Side chains at the interface of a minibinder and a repeat protein

The starting design was a helical minibinder of 65 residues, modelled lying against a tetratricopeptide repeat protein from Acidobacteriota, or possibly one domain of it.

Target sequence: MLQQMALGTGEIQVAAAKGLALCREGDWDRGLQLLGAAAEGRQGAAELPGLVYSYLGFGIAKHQRRVRDGLKLCEHAVKIQYYEPENHLNLARVQLMLQDRKGAVASIARGLKLDPNHRGLKDLRLEIGVRKRPVLPFLARNNPLNVLFGRVRKAFKSR

Starting binder: MRRLSREERRRLAREFLEYLERVDPGGPLERAFRKGELDEFSLADLIFIARAFGFPDFARKLERQ

The predicted pose of the binder on its target:
Amino acid sequence: MLQQMALGTGEIQVAAAKGLALCREGDWDRGLQLLGAAAEGRQGAAELPGLVYSYLGFGIAKHQRRVRDGLKLCEHAVKIQYYEPENHLNLARVQLMLQDRKGAVASIARGLKLDPNHRGLKDLRLEIGVRKRPVLPFLARNNPLNVLFGRVRKAFKSR
Amino acid sequence: MRRLSREERRRLAREFLEYLERVDPGGPLERAFRKGELDEFSLADLIFIARAFGFPDFARKLERQ
Repeated sequence: MLQQMALGTGEIQVAAAKGLALCREGDWDRGLQLLGAAAEGRQGAAELPGLVYSYLGFGIAKHQRRVRDGLKLCEHAVKIQYYEPENHLNLARVQLMLQDRKGAVASIARGLKLDPNHRGLKDLRLEIGVRKRPVLPFLARNNPLNVLFGRVRKAFKSR
Repeated sequence: MRRLSREERRRLAREFLEYLERVDPGGPLERAFRKGELDEFSLADLIFIARAFGFPDFARKLERQ
């Protein structure tokens, strides 16, 4: 037990810590390789922080087009480490990739209750709430062009 | 804002190792830091790692630096 725990758990935790750091620094290729290896090696031995799963989930959703697998990982992260606000940020980001705006708003709200000053959650809330009234008001309110025109406002940098 | 030197990053890794020796002796992170496998983190990454793995009091200590 001691020898197996020391070797297996240590290698998994090292991969997790390095993978998280690489992802945060923008090296998703190497970061996701390490996070994936850590998550795959967790069977029966290691307890990983939820941030491993939410970074892996967001990363595979964004960089590998595995959006539904990413959602499941982010949901798991929130379940096992609810009080970490960045898990809710990563979940919200994947929910937006699935066009689940209501879910993303709820996730952002939960994260901001935990840390009202969380920059990433504040920025994401502004991004999804920054739609202006439609430039073409005769278009239906649920028309995707209204979402597009909200995003065009950012490109103009006019305020 | 000054980037941390390699010496400063090694010092912070040593501080975390000493902390882990007190609160989680023989644990997996303690062994990894003892072997030098985690001695290259920036301050921001080390704060994040400490918080992620359940050591928020050490993360708060680092935030005061």

The binder's third helix, from Asp45 to Phe53, lay along the target helix bearing Ala17, Leu20, Ala21 and Arg24, and also reached the target's Pro49, Leu51 and Gln81. The binder's second helix met the target near Thr9 and Gln13, and the loop that followed covered the target's Lys18. All structures and binding outcomes here were predicted by computer, and none was measured. Each trial modified the incumbent, the best design so far, and was compared with it.

The first trial changed binder Ala44 to Phe and Ala52 to Gly. Ala44 had grazed target Arg24, while Ala52 had rested on target Leu51 and hydrogen bonded through its backbone to Gln81. Predicted affinity turned out far lower, and no reliable pose emerged. The added ring may have crowded the interface, or glycine may have loosened the helix.

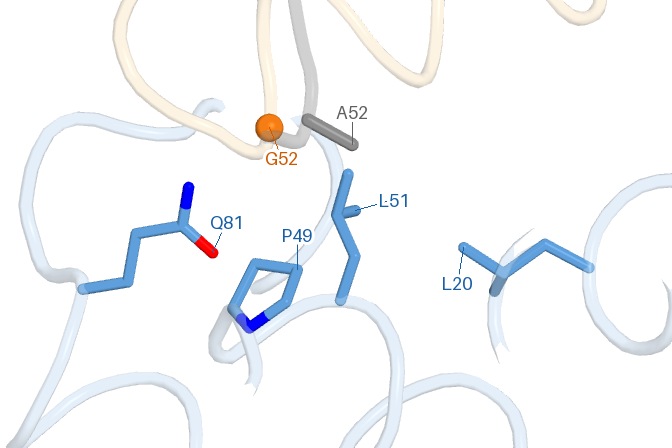
Ala52 to Gly near target Leu51 and Gln81, with the old side chain gray, the new one orange and target residues blue. The close-ups each come from a single predicted structure, whose polar contacts are dashed; the description keeps to bonds found in a majority of the models.

The second trial changed binder Phe48 to Leu and Phe53 to Met. Phe48 had nestled among target Leu20, Arg24, Leu51 and Tyr55, and Phe53 among Gln13, Ala16, Ala17 and Pro49. The prediction marked this as a much worse binder. It could not be placed with confidence, perhaps because losing both rings cost too much packing.

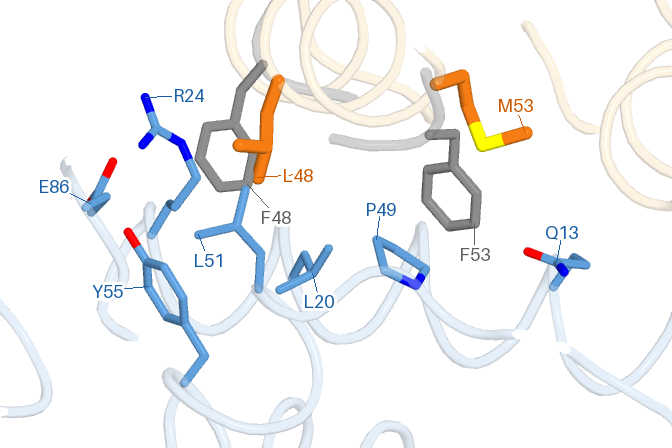
Phe48 to Leu and Phe53 to Met, overlaid on the earlier pose near target Leu20, Pro49 and Tyr55.

The third trial changed binder Asp45 to Ile. The aspartate had lain against target Ala21 and Glu25, close to the latter's like charge, and formed a salt bridge with Arg24. Incorporating isoleucine was predicted to reduce affinity sharply. The pose became uncertain, and a hydrophobic group plausibly sat poorly between charged neighbours.

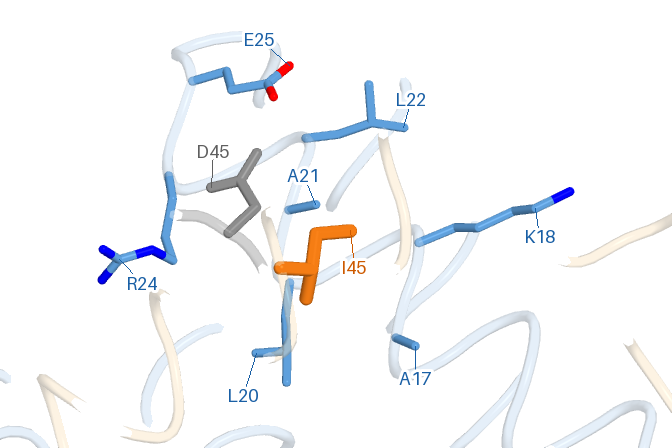
Asp45 to Ile, overlaid on the earlier pose near target Ala21, Arg24 and Glu25.

The fourth trial changed binder Glu30 to Tyr and Glu37 to Asn. Glu30 had no lasting target contact, and Glu37 had a backbone hydrogen bond to target Lys18. Modelled binding rose, and this variant became the incumbent. Neither new residue touched the target steadily, and binder Leu38 left Lys18, but binder Ala32 now met target Gly10 and Phe33 met Ala17. The second helix may have settled more closely, though neither substitution could be credited alone.

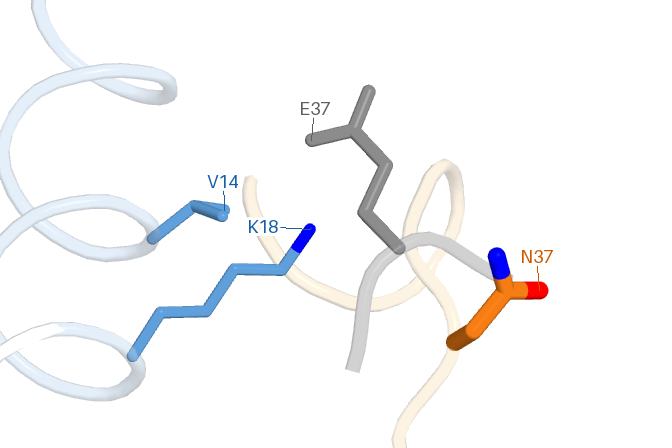
Glu37 to Asn near target Val14 and Lys18.

The fifth trial changed binder Asp45, still against target Ala21 and Glu25, to Glu. Computed affinity came out lower. Glutamate kept the same contacts, including the like charge near Glu25, so these did not explain the loss. The longer side chain may have fitted less well.

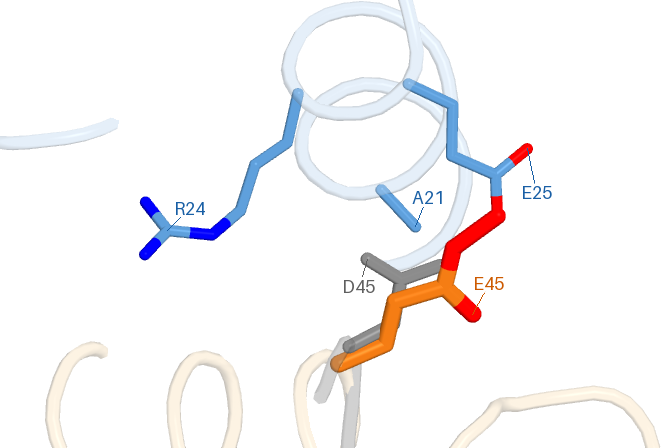
Asp45 to Glu near target Ala21, Arg24 and Glu25.

The sixth trial changed binder Ala52, on target Leu51 and bonded to Gln81, to Asn. The result was forecast to be a far poorer binder, with no dependable pose. Where the backbone approached the target so closely, a larger polar group probably lacked room.

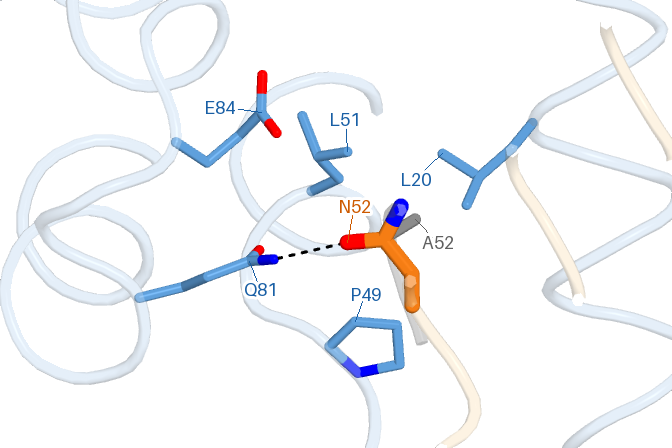
Ala52 to Asn near target Pro49, Leu51 and Gln81.

The seventh trial changed binder Leu29 to Glu and Ile49 to Lys. Leu29 had brushed target Gln13, and Ile49 had covered Ala17. These substitutions were expected to cut affinity heavily, and no convincing complex formed. Burying either new charge could have been costly.

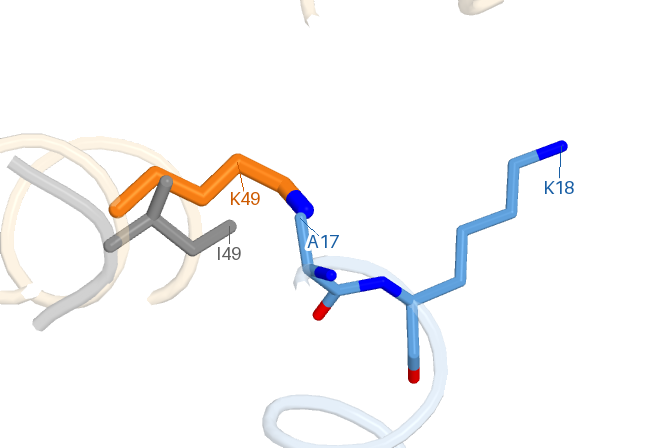
Ile49 to Lys, overlaid on the earlier pose near target Ala17 and Lys18.

The eighth trial changed binder Pro28, which leaned on target Gln13, to Tyr, and Phe48, in its pocket by target Leu20 and Tyr55, to Trp. Predicted binding dropped steeply, leaving the placement unresolved. Both residues had grown, and either might have overfilled its space.

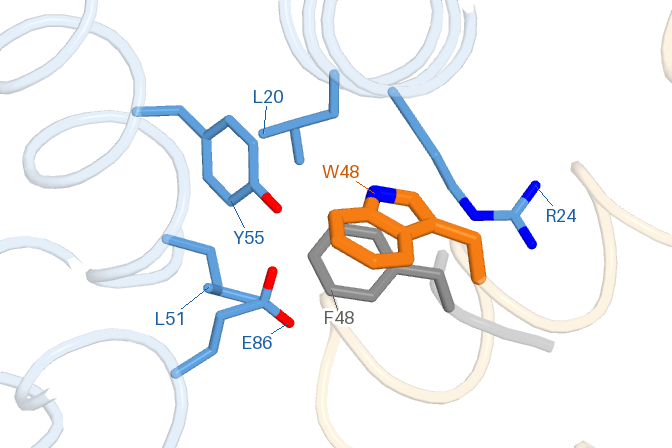
Phe48 to Trp near target Leu20, Arg24, Leu51 and Tyr55.

The ninth trial changed the same binder Phe48 to Arg, and Arg51 to Gln. Arg51 had formed salt bridges with target Glu84 and Glu86 while lying near the like charge of Arg24. Modelled affinity proved far lower, without a trustworthy pose. Putting a charge in a largely hydrophobic pocket and giving up the salt bridges were both plausible causes.

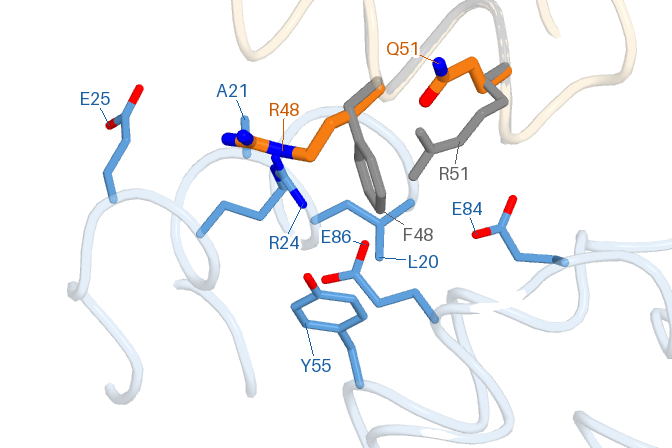
Phe48 to Arg and Arg51 to Gln, overlaid on the earlier pose near target Arg24, Glu84 and Glu86.

The tenth trial changed only binder Phe48 to Leu, removing the ring from among target Leu20, Arg24, Leu51 and Tyr55. This was predicted to be a roughly neutral change, and the incumbent stayed. However, the binder took a different pose, with Leu48 on target Ala17 and Lys18, so leucine had not simply filled the same pocket. The result cast suspicion on Met53 in the second trial, although that trial had a different parent.

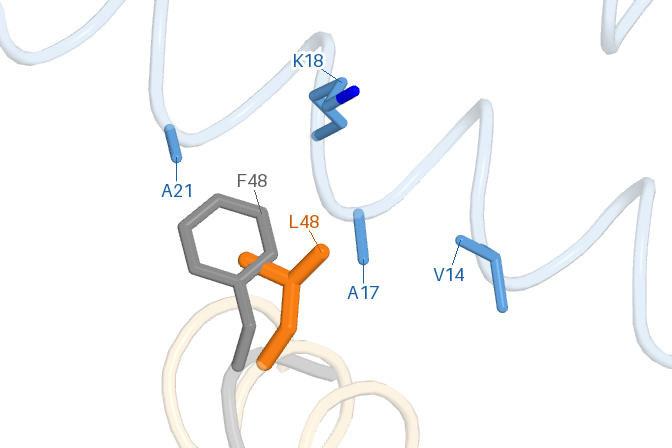
Phe48 to Leu near target Ala17 and Lys18, with the old binder overlaid on the new pose.

The eleventh trial changed binder Ala32, which sat on target Gly10, to Lys, and the pocket residue Phe48 to Gln. Incorporating both was computed to reduce affinity greatly. The pose shifted: Gln48 lay on target Ala17 and Lys18, while Lys32 touched Gln13 and hydrogen bonded to Thr9. Those contacts apparently did not make up for the original packing.

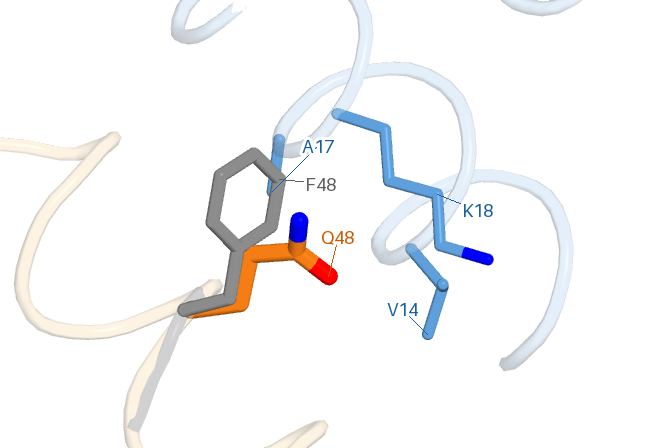
Phe48 to Gln near target Val14, Ala17 and Lys18, with the old binder overlaid on the new pose.

The twelfth trial changed binder Leu29 to Met and Phe53 to His. Leu29 had skimmed target Gln13, and Phe53 had covered Ala16, Ala17 and Pro49. Expected binding fell a long way, and no firm pose was found. Polar histidine on that nonpolar patch was the likelier cause, but it was not tested alone.

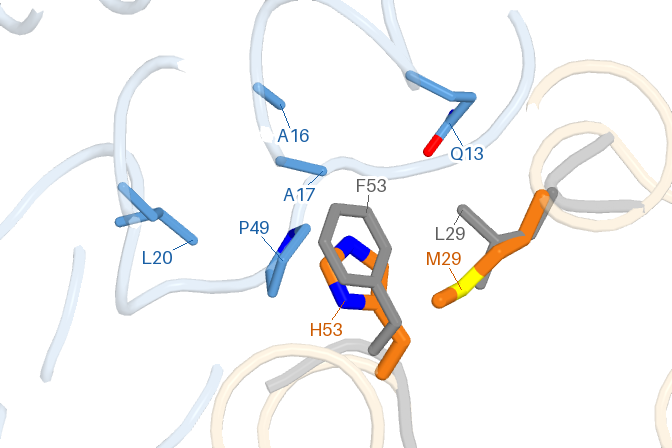
Leu29 to Met and Phe53 to His, overlaid on the earlier pose near target Gln13, Ala17 and Pro49.

The thirteenth trial changed binder Pro28, resting on target Gln13, to Thr. Predicted affinity turned out far higher, and the variant became the incumbent. Thr28 only grazed target Thr9, but binder Leu29 now pressed against Gln13. Replacing the rigid proline with another small residue may have let the second helix seat itself better.

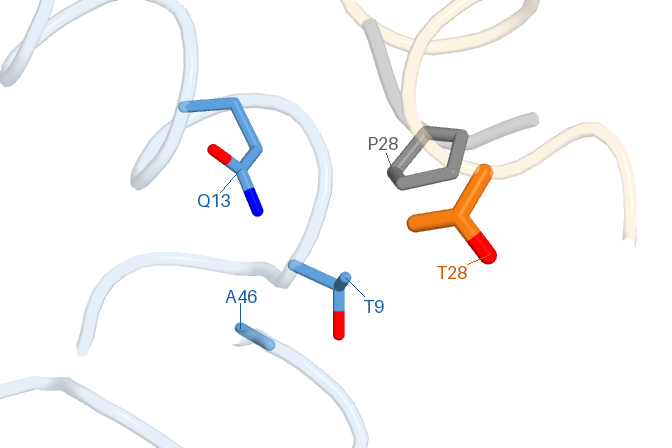
Pro28 to Thr near target Thr9 and Gln13.

The fourteenth trial changed binder Phe53, now on target Ala17 and Pro49, to Tyr. The prediction pointed to a much weaker binder. Tyr53 kept Pro49 and hydrogen bonded to target Gln13, including its backbone, but lost Ala17. Accommodating the hydroxyl probably displaced the ring at a cost the new bonds did not repay.

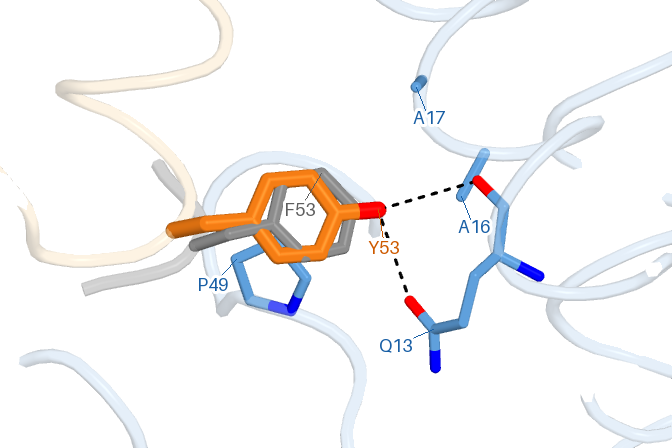
Phe53 to Tyr near target Gln13, Ala17 and Pro49.

The fifteenth trial changed binder Asp45, beside target Ala21 and Glu25, to Asn, and Phe55, which had no steady target contact, to Asp. The pair was predicted to lower affinity severely, and the pose was unreliable. The charge at position 45 may have mattered, or Phe55 may have supported the binder's own fold.

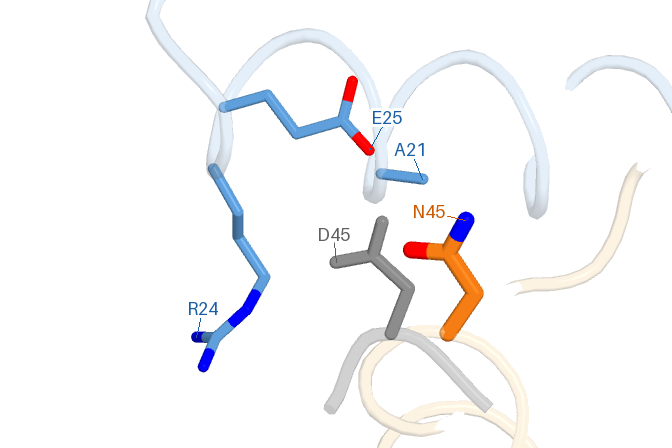
Asp45 to Asn, overlaid on the earlier pose near target Ala21, Arg24 and Glu25.

The sixteenth trial changed binder Phe41 to Tyr and Phe53 to His. Phe41 had spanned target Ala17, Lys18 and Ala21, and Phe53 had touched Ala17 and Pro49. Computed binding dropped sharply, with no credible placement. Both substitutions brought polar atoms to mostly nonpolar surfaces, and their effects could not be separated.

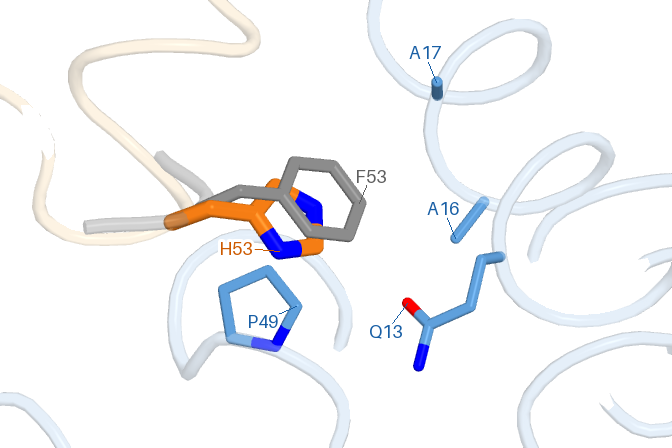
Phe53 to His, overlaid on the earlier pose near target Ala16, Ala17 and Pro49.

The seventeenth trial changed binder Asp45, next to target Ala21 and the like-charged Glu25, to Lys. Modelled affinity came out far lower, and the pose was in doubt. Although lysine could in principle pair with Glu25, it would also approach target Arg24. Together, the variants here suggested a preference for a short acidic side chain.

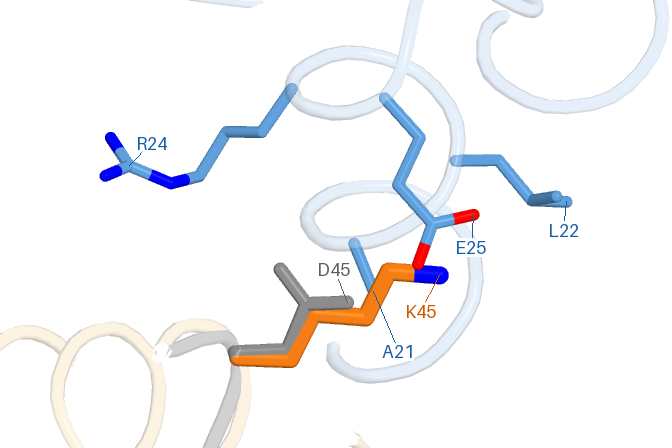
Asp45 to Lys, overlaid on the earlier pose near target Ala21, Arg24 and Glu25.

The best design overall came from the thirteenth trial and carried Pro28 to Thr, Glu30 to Tyr and Glu37 to Asn. It had a confidently modelled interface and was predicted to bind far better than the start.

Final binder: MRRLSREERRRLAREFLEYLERVDPGGTLYRAFRKGNLDEFSLADLIFIARAFGFPDFARKLERQ

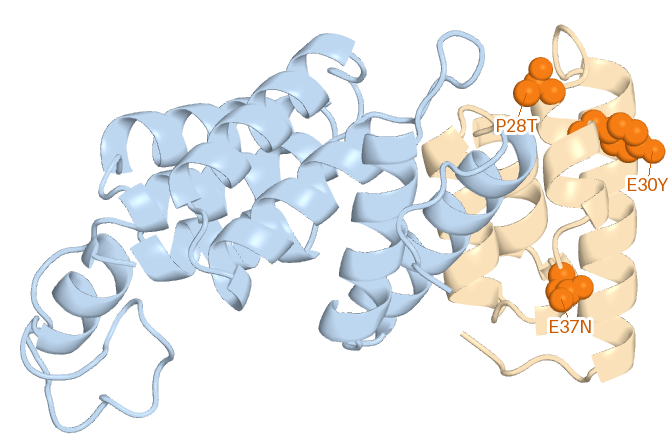
The final complex, with the target pale blue, the binder pale orange and side chains that differ from the start as orange spheres.

For this target, the predictions favored a hydrophobic centre: binder Phe48 in the pocket of target Leu20, Arg24, Leu51 and Tyr55, Phe53 on Ala17 and Pro49, and a small Ala52 against Leu51. Leucine at 48 held level only in another pose. Binder Phe41, Ile49 and Phe33 also covered target Ala17, and Arg51 paired with target Glu84 and Glu86, although none of these was tested singly. Position 45 favored aspartate despite the nearby target Glu25.

The predicted gains came from the binder's second helix and adjoining loop, where threonine was preferred to proline at 28, and where Leu29 and Ala32 came to rest on target Gln13 and Gly10. The predictions argued against a polar ring at 53, a larger polar residue at 52, and a longer, hydrophobic or positive replacement at 45, even when the substitution offered a new hydrogen bond or charge pair.